# Nanobody design against a RelE/ParE family toxin

The site on this target, a type II toxin-antitoxin system RelE/ParE family toxin from Verrucomicrobiota, poses a problem of mixed chemistry. Aromatic and aliphatic side chains share a largely helical surface with charged ones, so a binder covering it has to contend with both.

Target sequence: MSRTLLYHSAIQREIRGILNYYEDISEQLADDFWDELTSAFDYARRFPFLHHFDPSGRRRCNLKRFPYHFLFLVTDLEIKVTVVRHNSRNPDYGALRR

Starting nanobody (VHH): QVQLVESVGGLVQPGDSLRLSCAASGPRFHLRELAWFRQVPGKEREFVSHIRRKGDTDYADSVEGRFTISRDSAKRTVYLQMNTLAPEDTAAYYCAAVDLFQLLLGGKGLSWSWGQGTLVTVSS

Modelled complex:
């Protein structure tokens, strides 16, 4: 069974900002971030119910190497990523996006 | 927008070597996968070689061992070294790229950007 990955319209801007940040440090860091993030998206798509809930009530995936996490919604057919944010970001930022 | 510009191809004899290059413009070269395809008139484009972001390469069976793909991130360029050329290699060669950031957020499927193509002719 394979759910479709969808992204809130803000996700592109959020990921671009993080990539810009790491690219200014080194291309390798940006590559590593991209690899971990996309692997985590795929893991959330394949095993959504193995992910615990954020206080907002959304499912959450923390990256291991990078201080970022994303929140997502699950339906029978879809996984929708609603926010990608720094672990220190205000927990209300993006938390209610649909 | 990604623009891809191939070097001038050529007319060569069987057994000769030729090196193609392709300059890529636009942001985030490091998130691109780069490839070469070729097309004989009247036939569909066929895969020749692919180089992934991390440097892993793949080759069509017909060229493996004879062709080598490589990339130079500082020059934003991908190369195809073609050795031991045979008449069967005669084709228009196309540089191609996929922007993985755009592909991720645009949904499923490959969306190649294509160069204009360059003709390589191998004749006796």
């Amino acid at each position: 069974m394979s759910r479709t990955l969808l992204y809130h319209s803000a996700i592109q801007r959020e990921i671009r900002g993080i990539l810009n940040y790491y690219e200014d440090i080194s291309e390798q860091l940006a590559d590593d971030f991209w690899d971990e993030l996309t692997s985590a998206f795929d893991y959330a798509r394949r095993f959504p119910f193995l992910h615990h809930f954020d206080p907002s009530g959304r499912r959450r995936c923390n990256l291991k190497r990078f201080p970022y996490h994303f929140l997502f919604l699950v339906t029978d057919l879809e996984i929708k990523v609603t926010v990608v944010r720094h672990n220190s970001r205000n927990p209300d930022y993006g938390a209610l996006r649909r | 927008q990604v623009q891809l510009v191939e070097s001038v191809g050529g007319l060569v004899q069987p057994g000769d070597s030729l090196r193609l290059s392709c300059a890529a413009s636009g942001p985030r070269f490091h998130l691109r996968e780069l490839a070469w395809f070729r097309q004989v008139p009247g036939k569909e484009r066929e895969f020749v070689s692919h180089i992934r972001r991390k440097g892993d390469t793949d080759y069509a069976d017909s060229v493996e061992g004879r062709f080598t793909i490589s990339r130079d991130s500082a020059k934003r360029t991908v190369y195809l070294q073609m050795n031991t050329l045979a008449p069967e290699d005669t084709a228009a060669y196309y540089c191609a790229a996929v922007d993985l950031f755009q592909l991720l957020l645009g949904g499923k499927g490959l969306s190649w950007s294509w160069g204009q193509g360059t003709l390589v002719t191998v004749s006796s």

All structures and outcomes here are computed predictions, and none has been confirmed by experiment. Numbering is sequential along each chain and follows no antibody scheme.

In the starting model, the binder's CDR3 covers a hydrophobic patch that includes target Tyr7, Ile15, Trp34 and Phe41. CDR1 lies along target Asn20, Glu23 and Glu27, while CDR2 faces Asp31 and Asp35. Each mutant is made from and compared with the working design, meaning the best sequence up to that point.

## 1. L103V

L103V is expected to leave affinity essentially unchanged. Neither leucine nor valine at this CDR3 position keeps a consistent contact with the target, which probably explains why the size difference matters little. The starting sequence remains the working design.

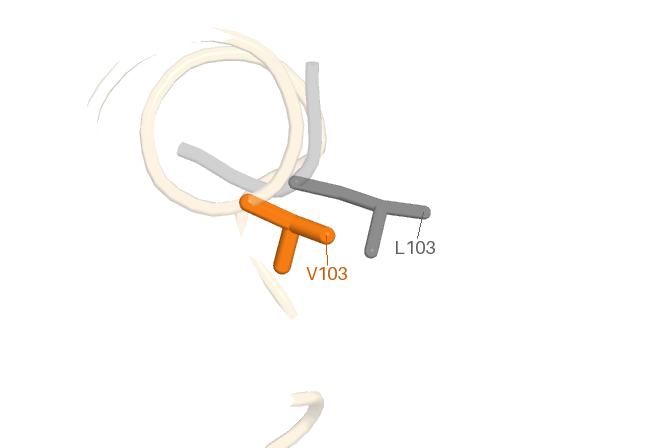
L103V, with the old side chain gray and the new one orange; target residues, blue in close-ups, are too distant to appear here. Only one of the repeated predictions is pictured each time, with dashes for its possible hydrogen bonds; only those that persist from model to model count as bonds in the text.

## 2. H30F/F101L/Q102L/G109P

Together, H30F/F101L/Q102L/G109P is expected to enhance affinity. In CDR1, Phe30 gives up histidine's hydrogen bonds to target Glu23 and Asp31, but rests against those residues and reaches Leu19. In CDR3, Leu101 loses target Leu19 while keeping Gln12, Ile15, Arg16 and Trp34. Binder position 102 still only grazes target Gln12, and 109 stays off the interface.

Elsewhere, binder Lys54 gains a salt bridge to target Asp31, and binder Arg28 loses its polar links to target Asn20 and Glu23. Broader nonpolar contact at position 30 may help, but no swap is isolated. All four are carried forward.

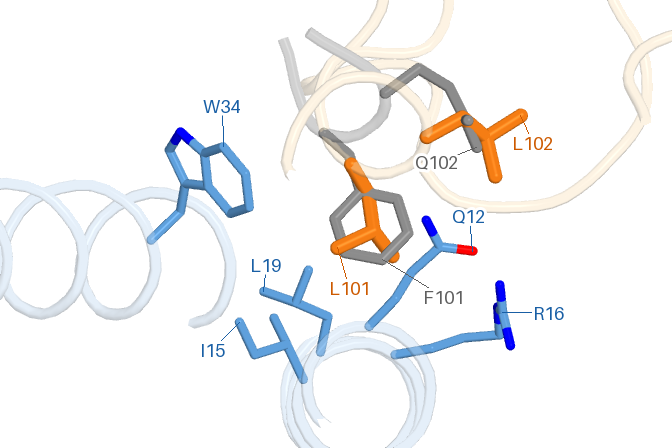
F101L and Q102L beside target Gln12, Ile15, Arg16, Leu19 and Trp34.

## 3. R32L

Affinity is expected to rise with R32L, which joins the working design. The swap removes a positive charge from CDR1, but neither side chain engages the target consistently, so the contacts do not explain the gain.

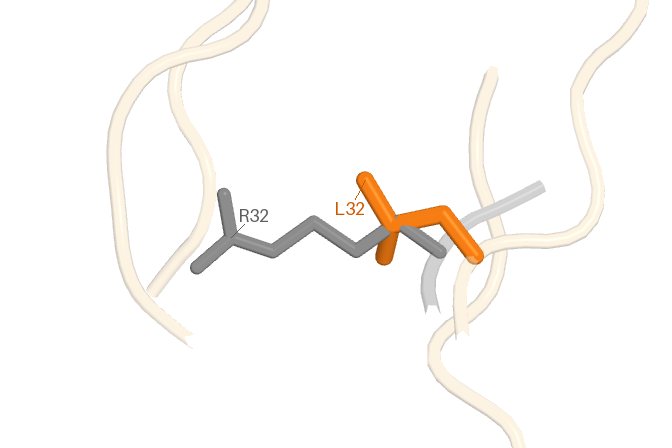
R32L, with no target residue near enough to draw.

## 4. R28E/F30L/L31Y/L101V

R28E/F30L/L31Y/L101V is expected to reduce affinity and is set aside. Binder Glu28 replaces a like-charge encounter with target Arg16 by a salt bridge, and binder Tyr31 hydrogen-bonds to the target backbone at Ala30 and Asp31. However, binder Leu30 loses phenylalanine's broad contact, merely brushing target Glu23 and Glu27, and binder Val101 falls short of target Gln12. The lost packing may outweigh the new polar bonds.

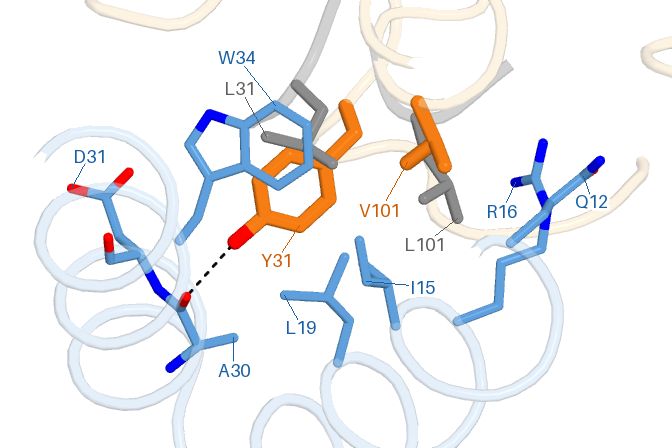
L101V and L31Y among target Gln12, Ile15, Arg16, Leu19, Ala30, Asp31 and Trp34.

## 5. F29L/L105F

Lower affinity is expected from F29L/L105F, so neither swap is kept. In CDR3, Leu105 contacts target Tyr7, Ser9 and Gln12, whereas phenylalanine keeps only Gln12. In CDR1, position 29 loses a faint contact with target Glu27. Either loss could contribute.

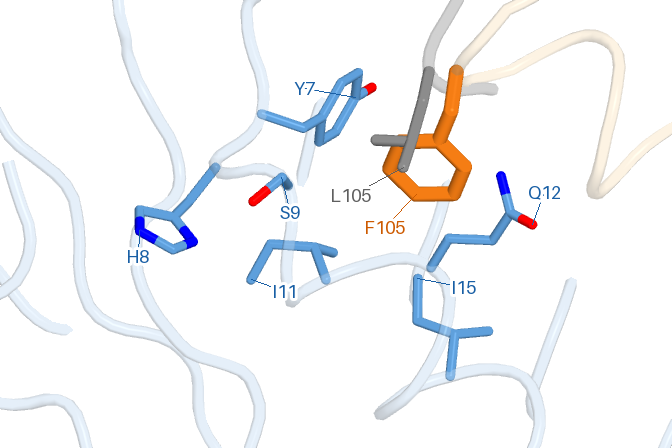
L105F near target Tyr7, Ser9, Ile11 and Gln12.

## 6. R53M/L100Q/L104I/L105Q

R53M/L100Q/L104I/L105Q is expected to reduce affinity sharply and is dropped. In CDR2, Met53 touches target Trp34 but cannot form arginine's salt bridges with Asp31 and Asp35. Binder Gln105 only skims target Tyr7 and Gln12. Binder Gln100 retains target Trp34, and binder Ile104 extends to target Ile11, Ile15 and Trp34, so the losses at 53 and 105 are the more evident suspects.

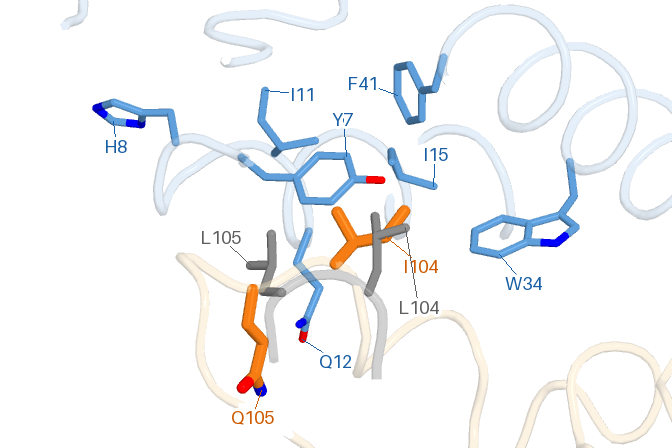
L104I and L105Q with target Tyr7, Ile11, Gln12, Ile15, Trp34 and Phe41.

## 7. L100Y

On its own, L100Y is expected to cause a large drop in affinity. Leu100 in CDR3 sits against target Trp34, which tyrosine hardly reaches. Binder Phe30 and Leu101 also lose target Leu19 and Gln12, respectively, although binder Leu105 gains target Ile11. The bulky ring may fit poorly here and shift its neighbours. The working design keeps leucine.

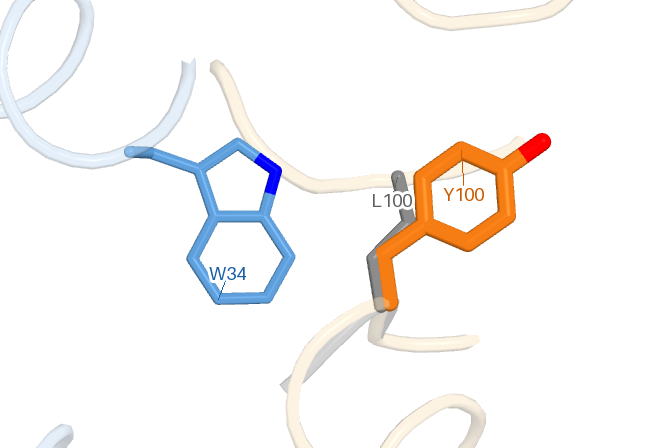
L100Y next to target Trp34.

## 8. R28L/L100S

R28L/L100S is expected to enhance affinity, and both swaps are adopted. Arg28 in CDR1 holds a positive charge near target Arg16. Leucine removes that charge, lies against target Leu19, Asn20 and Glu23, and makes a backbone hydrogen bond to Glu23. Target Arg16 now pairs with binder Asp99.

Binder Ser100 has only marginal contact with target Trp34, which binder Arg53 now touches, and binder Leu31 takes over target Leu19 from binder Phe30. Relief of repulsion is a plausible cause of the gain, though the swaps cannot be separated.

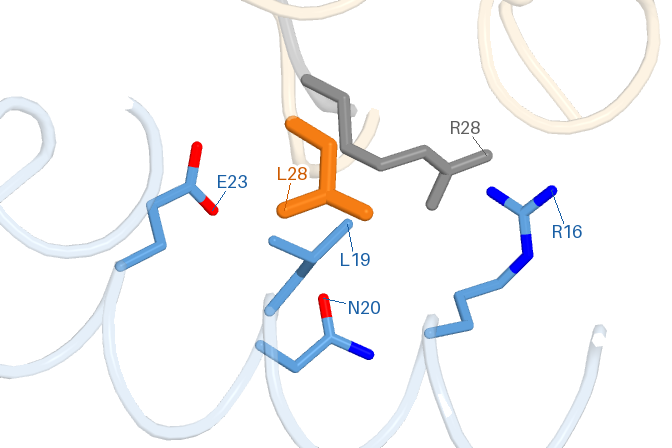
R28L beside target Arg16, Leu19, Asn20 and Glu23.

## 9. L101N

The single swap L101N is expected to reduce affinity greatly and is discarded. Leu101 in CDR3 spans target Ile15, Arg16 and Trp34, while asparagine retains only Trp34. Binder Leu28, Leu31 and Arg53 lose contacts too. Because the side chains are similar in size, polarity is the likely problem: an amide pays to shed water and finds little compensation on a nonpolar patch.

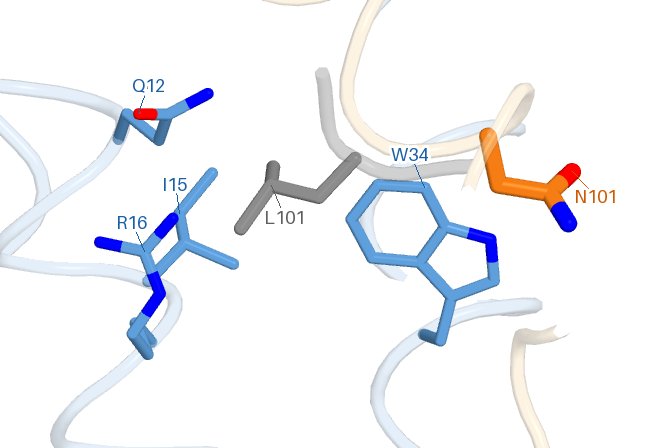
L101N with target Gln12, Ile15, Arg16 and Trp34.

## 10. P27G/D99R/L102P/L105V

Much lower affinity is expected for P27G/D99R/L102P/L105V, which is not kept. The mutant cannot be placed reliably on the target, so its contacts are unknown. Arginine at binder position 99 would put a like charge where aspartate pairs with target Arg16. Valine would shorten the binder side chain that reaches target Tyr7, Ile11 and Gln12, and the glycine and proline swaps could reshape the loops.

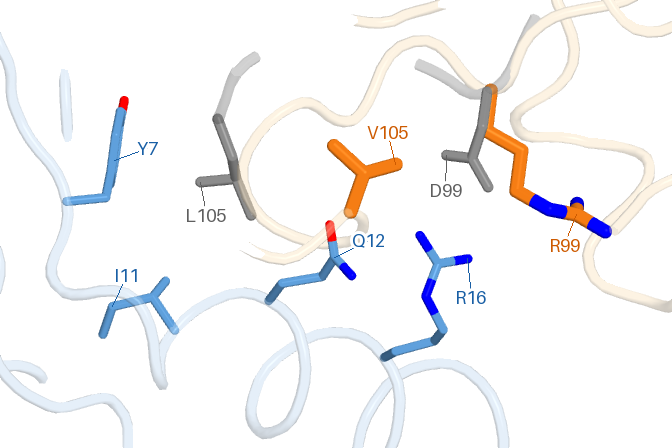
L105V and D99R laid onto the working design's pose, with target Tyr7, Ile11, Gln12 and Arg16.

## 11. D99G/L101Q

D99G/L101Q is expected to reduce affinity severely, leaving the working design as it is. Again there is no dependable model of the complex. Glycine removes the CDR3 carboxylate that meets target Arg16, and glutamine brings a polar group to the position facing target Ile15 and Trp34. The latter echoes L101N, but either swap could be costly.

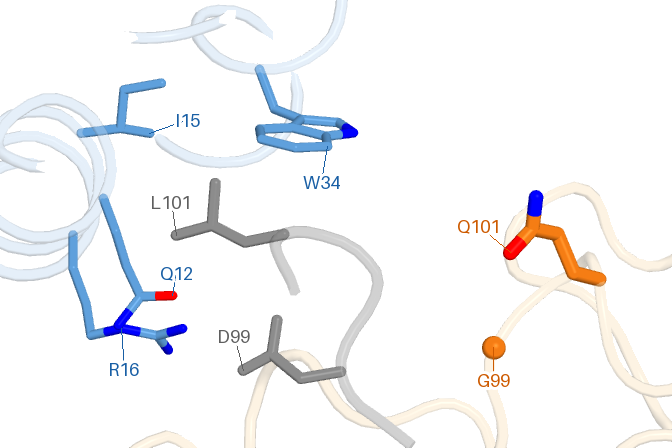
L101Q and D99G overlaid on the working design's pose, with target Gln12, Ile15, Arg16 and Trp34.

## 12. E33D/D56S/S100N/K108G

E33D/D56S/S100N/K108G is expected to enhance affinity and becomes the working design. Binder positions 33, 56 and 108 have no persistent target contact before or after, and Asn100, like serine, only brushes target Trp34. Binder Phe30 regains target Leu19, which suggests an indirect adjustment, but the contacts do not reveal which swap helps.

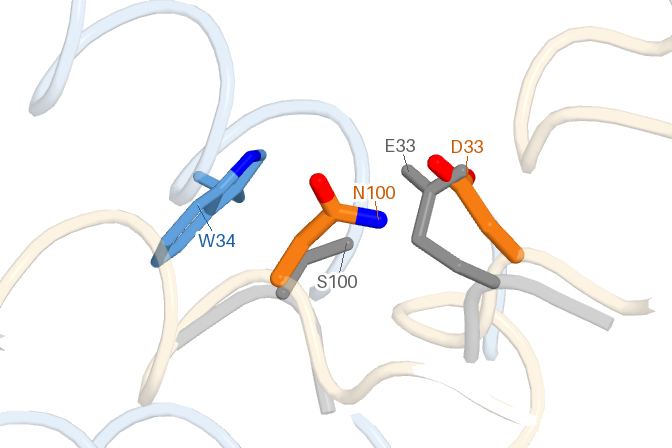
S100N and E33D, with target Trp34.

## 13. P27S/L28F/F30N/L105S

A steep fall in affinity is expected with P27S/L28F/F30N/L105S, so it is set aside. Binder Phe28 covers the same residues as leucine but lacks the backbone hydrogen bond to target Glu23. Binder Asn30 keeps target Asp31 while losing Leu19, Glu27 and Ala30, and binder Ser105 leaves target Tyr7 and Ile11.

A new salt bridge joins binder Arg76 to target Glu27, but those from binder Lys54 and Asp99 to target Asp31 and Arg16 disappear. Reduced nonpolar coverage at 30 and 105 probably contributes to the fall.

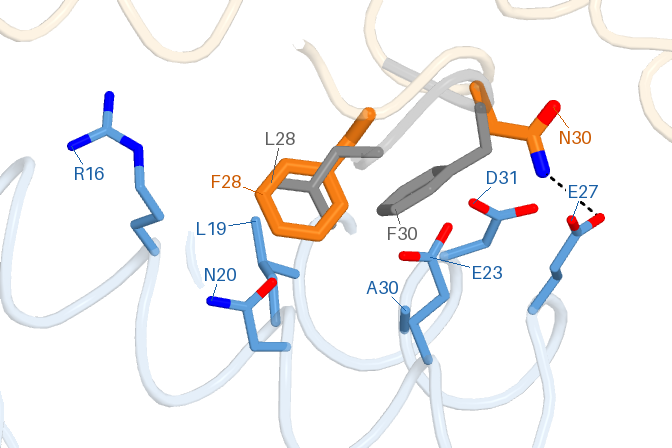
L28F and F30N along target Arg16, Leu19, Asn20, Glu23, Glu27, Ala30 and Asp31.

## 14. D99E/L101M/L104F/L105F

D99E/L101M/L104F/L105F is expected to reduce affinity substantially and is not adopted. These CDR3 positions all keep their partners, with Phe104 adding target Thr38 and Phe105 adding target Ile15. Farther away, binder Phe30 loses target Leu19, and framework Ser73 loses its hydrogen bond to target Glu27. The contacts do not account for so large a drop, although crowding by the bigger side chains is possible.

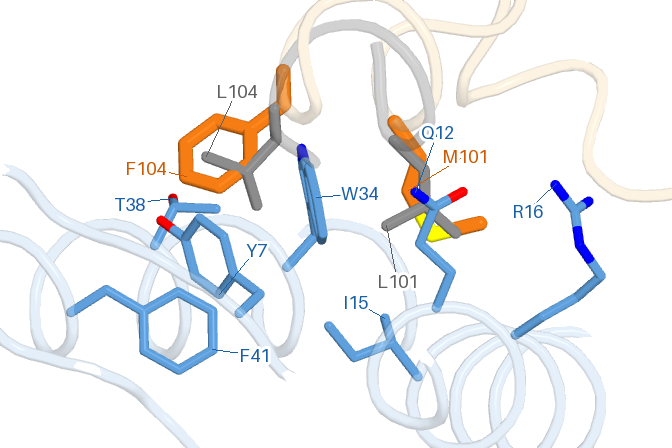
L101M and L104F among target Tyr7, Ile15, Arg16, Trp34, Thr38 and Phe41.

## 15. L104S

With L104S, affinity is expected to decline. Leu104 in CDR3 lies against the target's aromatic Tyr7, Trp34 and Phe41, and serine keeps only Trp34. New contacts from binder Leu101 and Leu102 to target Gln12 apparently do not make up for the uncovered rings. Leucine stays.

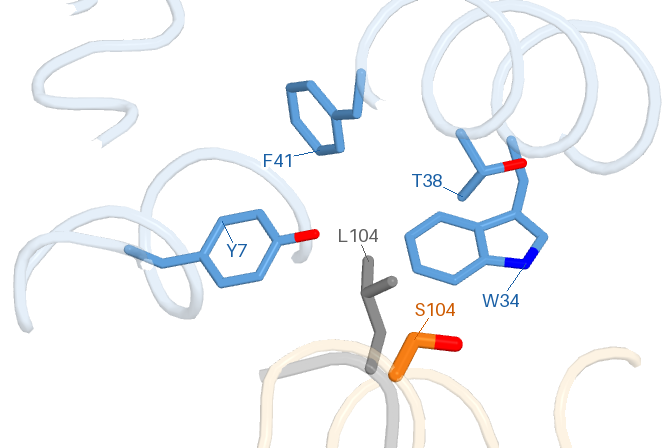
L104S beside target Tyr7, Trp34, Thr38 and Phe41.

## 16. K54Y

K54Y is expected to reduce affinity and is dropped. Lys54 in CDR2 forms salt bridges with target Asp31 and Asp35, whereas tyrosine touches and hydrogen-bonds to Asp35 alone. A neutral hydroxyl seems a poorer match than a positive charge for these neighbouring carboxylates.

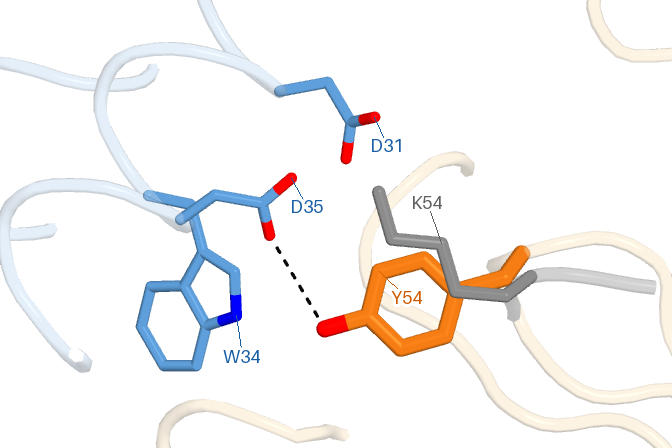
K54Y with target Asp31, Trp34 and Asp35.

## 17. L31M/N100G/L101F/L105F

For L31M/N100G/L101F/L105F, the expected loss of affinity is large, and no swap is retained. Binder Phe101 adds target Gln12 and Leu19, and binder Phe105 adds target Ile15, while position 100 remains peripheral. Yet binder Met31, Leu28 and Leu104 lose packing with target Leu19, Glu23 and Phe41, respectively, and binder Asp99 parts from target Arg16. The rings may gain local contact at the expense of the surrounding fit.

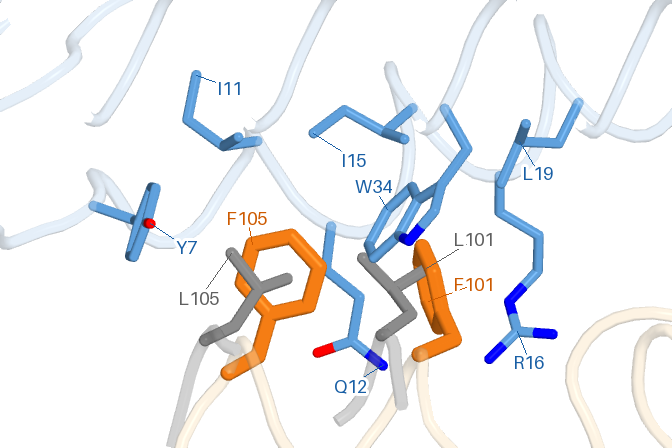
L101F and L105F among target Tyr7, Ile11, Gln12, Ile15, Arg16, Leu19 and Trp34.

## 18. D99L/L105E

D99L/L105E is expected to reduce affinity strongly and is discarded. Its placement on the target is too uncertain to give contacts. Both CDR3 swaps look mismatched: leucine cannot pair with the charge of target Arg16, and glutamate would bring a charge to target Tyr7 and Ile11.

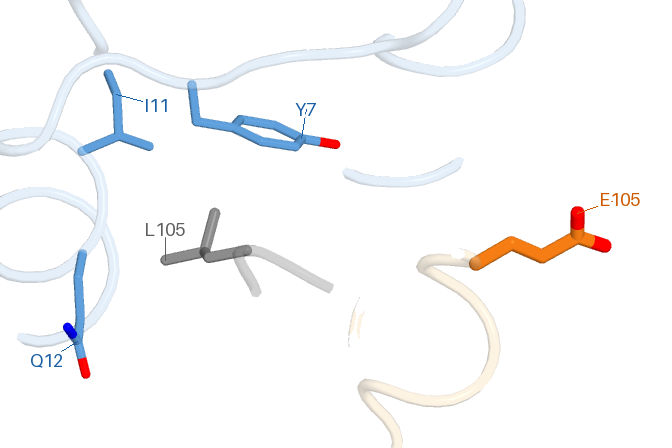
L105E superimposed on the working design's pose, with target Tyr7, Ile11 and Gln12.

## The final design

The best design overall is mutant 12, which is expected to have far higher affinity than the start and has a confidently modelled interface. It carries R28L/H30F/R32L/E33D/D56S/L100N/F101L/Q102L/K108G/G109P.

Final sequence: QVQLVESVGGLVQPGDSLRLSCAASGPLFFLLDLAWFRQVPGKEREFVSHIRRKGSTDYADSVEGRFTISRDSAKRTVYLQMNTLAPEDTAAYYCAAVDNLLLLLGGGPLSWSWGQGTLVTVSS

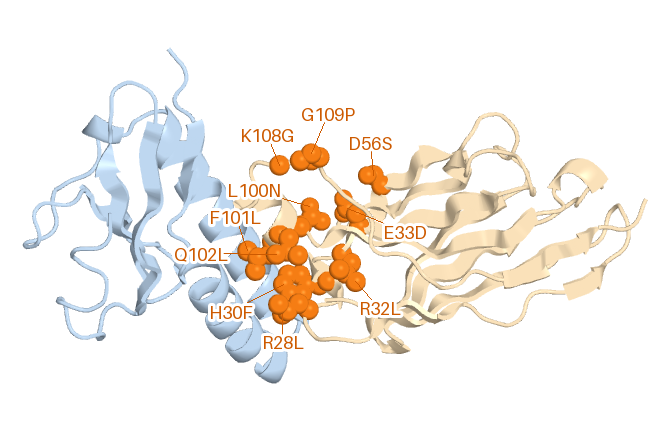
The final complex, with the target pale blue, the binder pale orange and side chains that differ from the start as orange spheres.

## What this target wants from a binder

The predictions favor medium-sized aliphatic side chains in CDR3. Binder Leu101 covers target Ile15, Arg16 and Trp34; binder Leu104 covers target Tyr7, Trp34 and Phe41; and binder Leu105 covers target Tyr7, Ile11 and Gln12. Single swaps support 101 and 104, while the case for 105 rests on combined mutants. Combined mutants also favor nonpolar Leu28, Phe30 and Leu31 in CDR1, gathered around target Leu19.

Around this core, the predictions favor complementary charges: binder Arg53 and Lys54 opposite target Asp31 and Asp35, and binder Asp99 opposite target Arg16. Of these, only Lys54 is tested alone.

They disfavor polar replacements for the core leucines, tyrosine at binder position 100 or 54 and, less directly, positive charge near target Arg16. Added bulk also calls for caution, since mutants with several enlarged CDR3 side chains reach more target residues locally yet are predicted to bind much more weakly.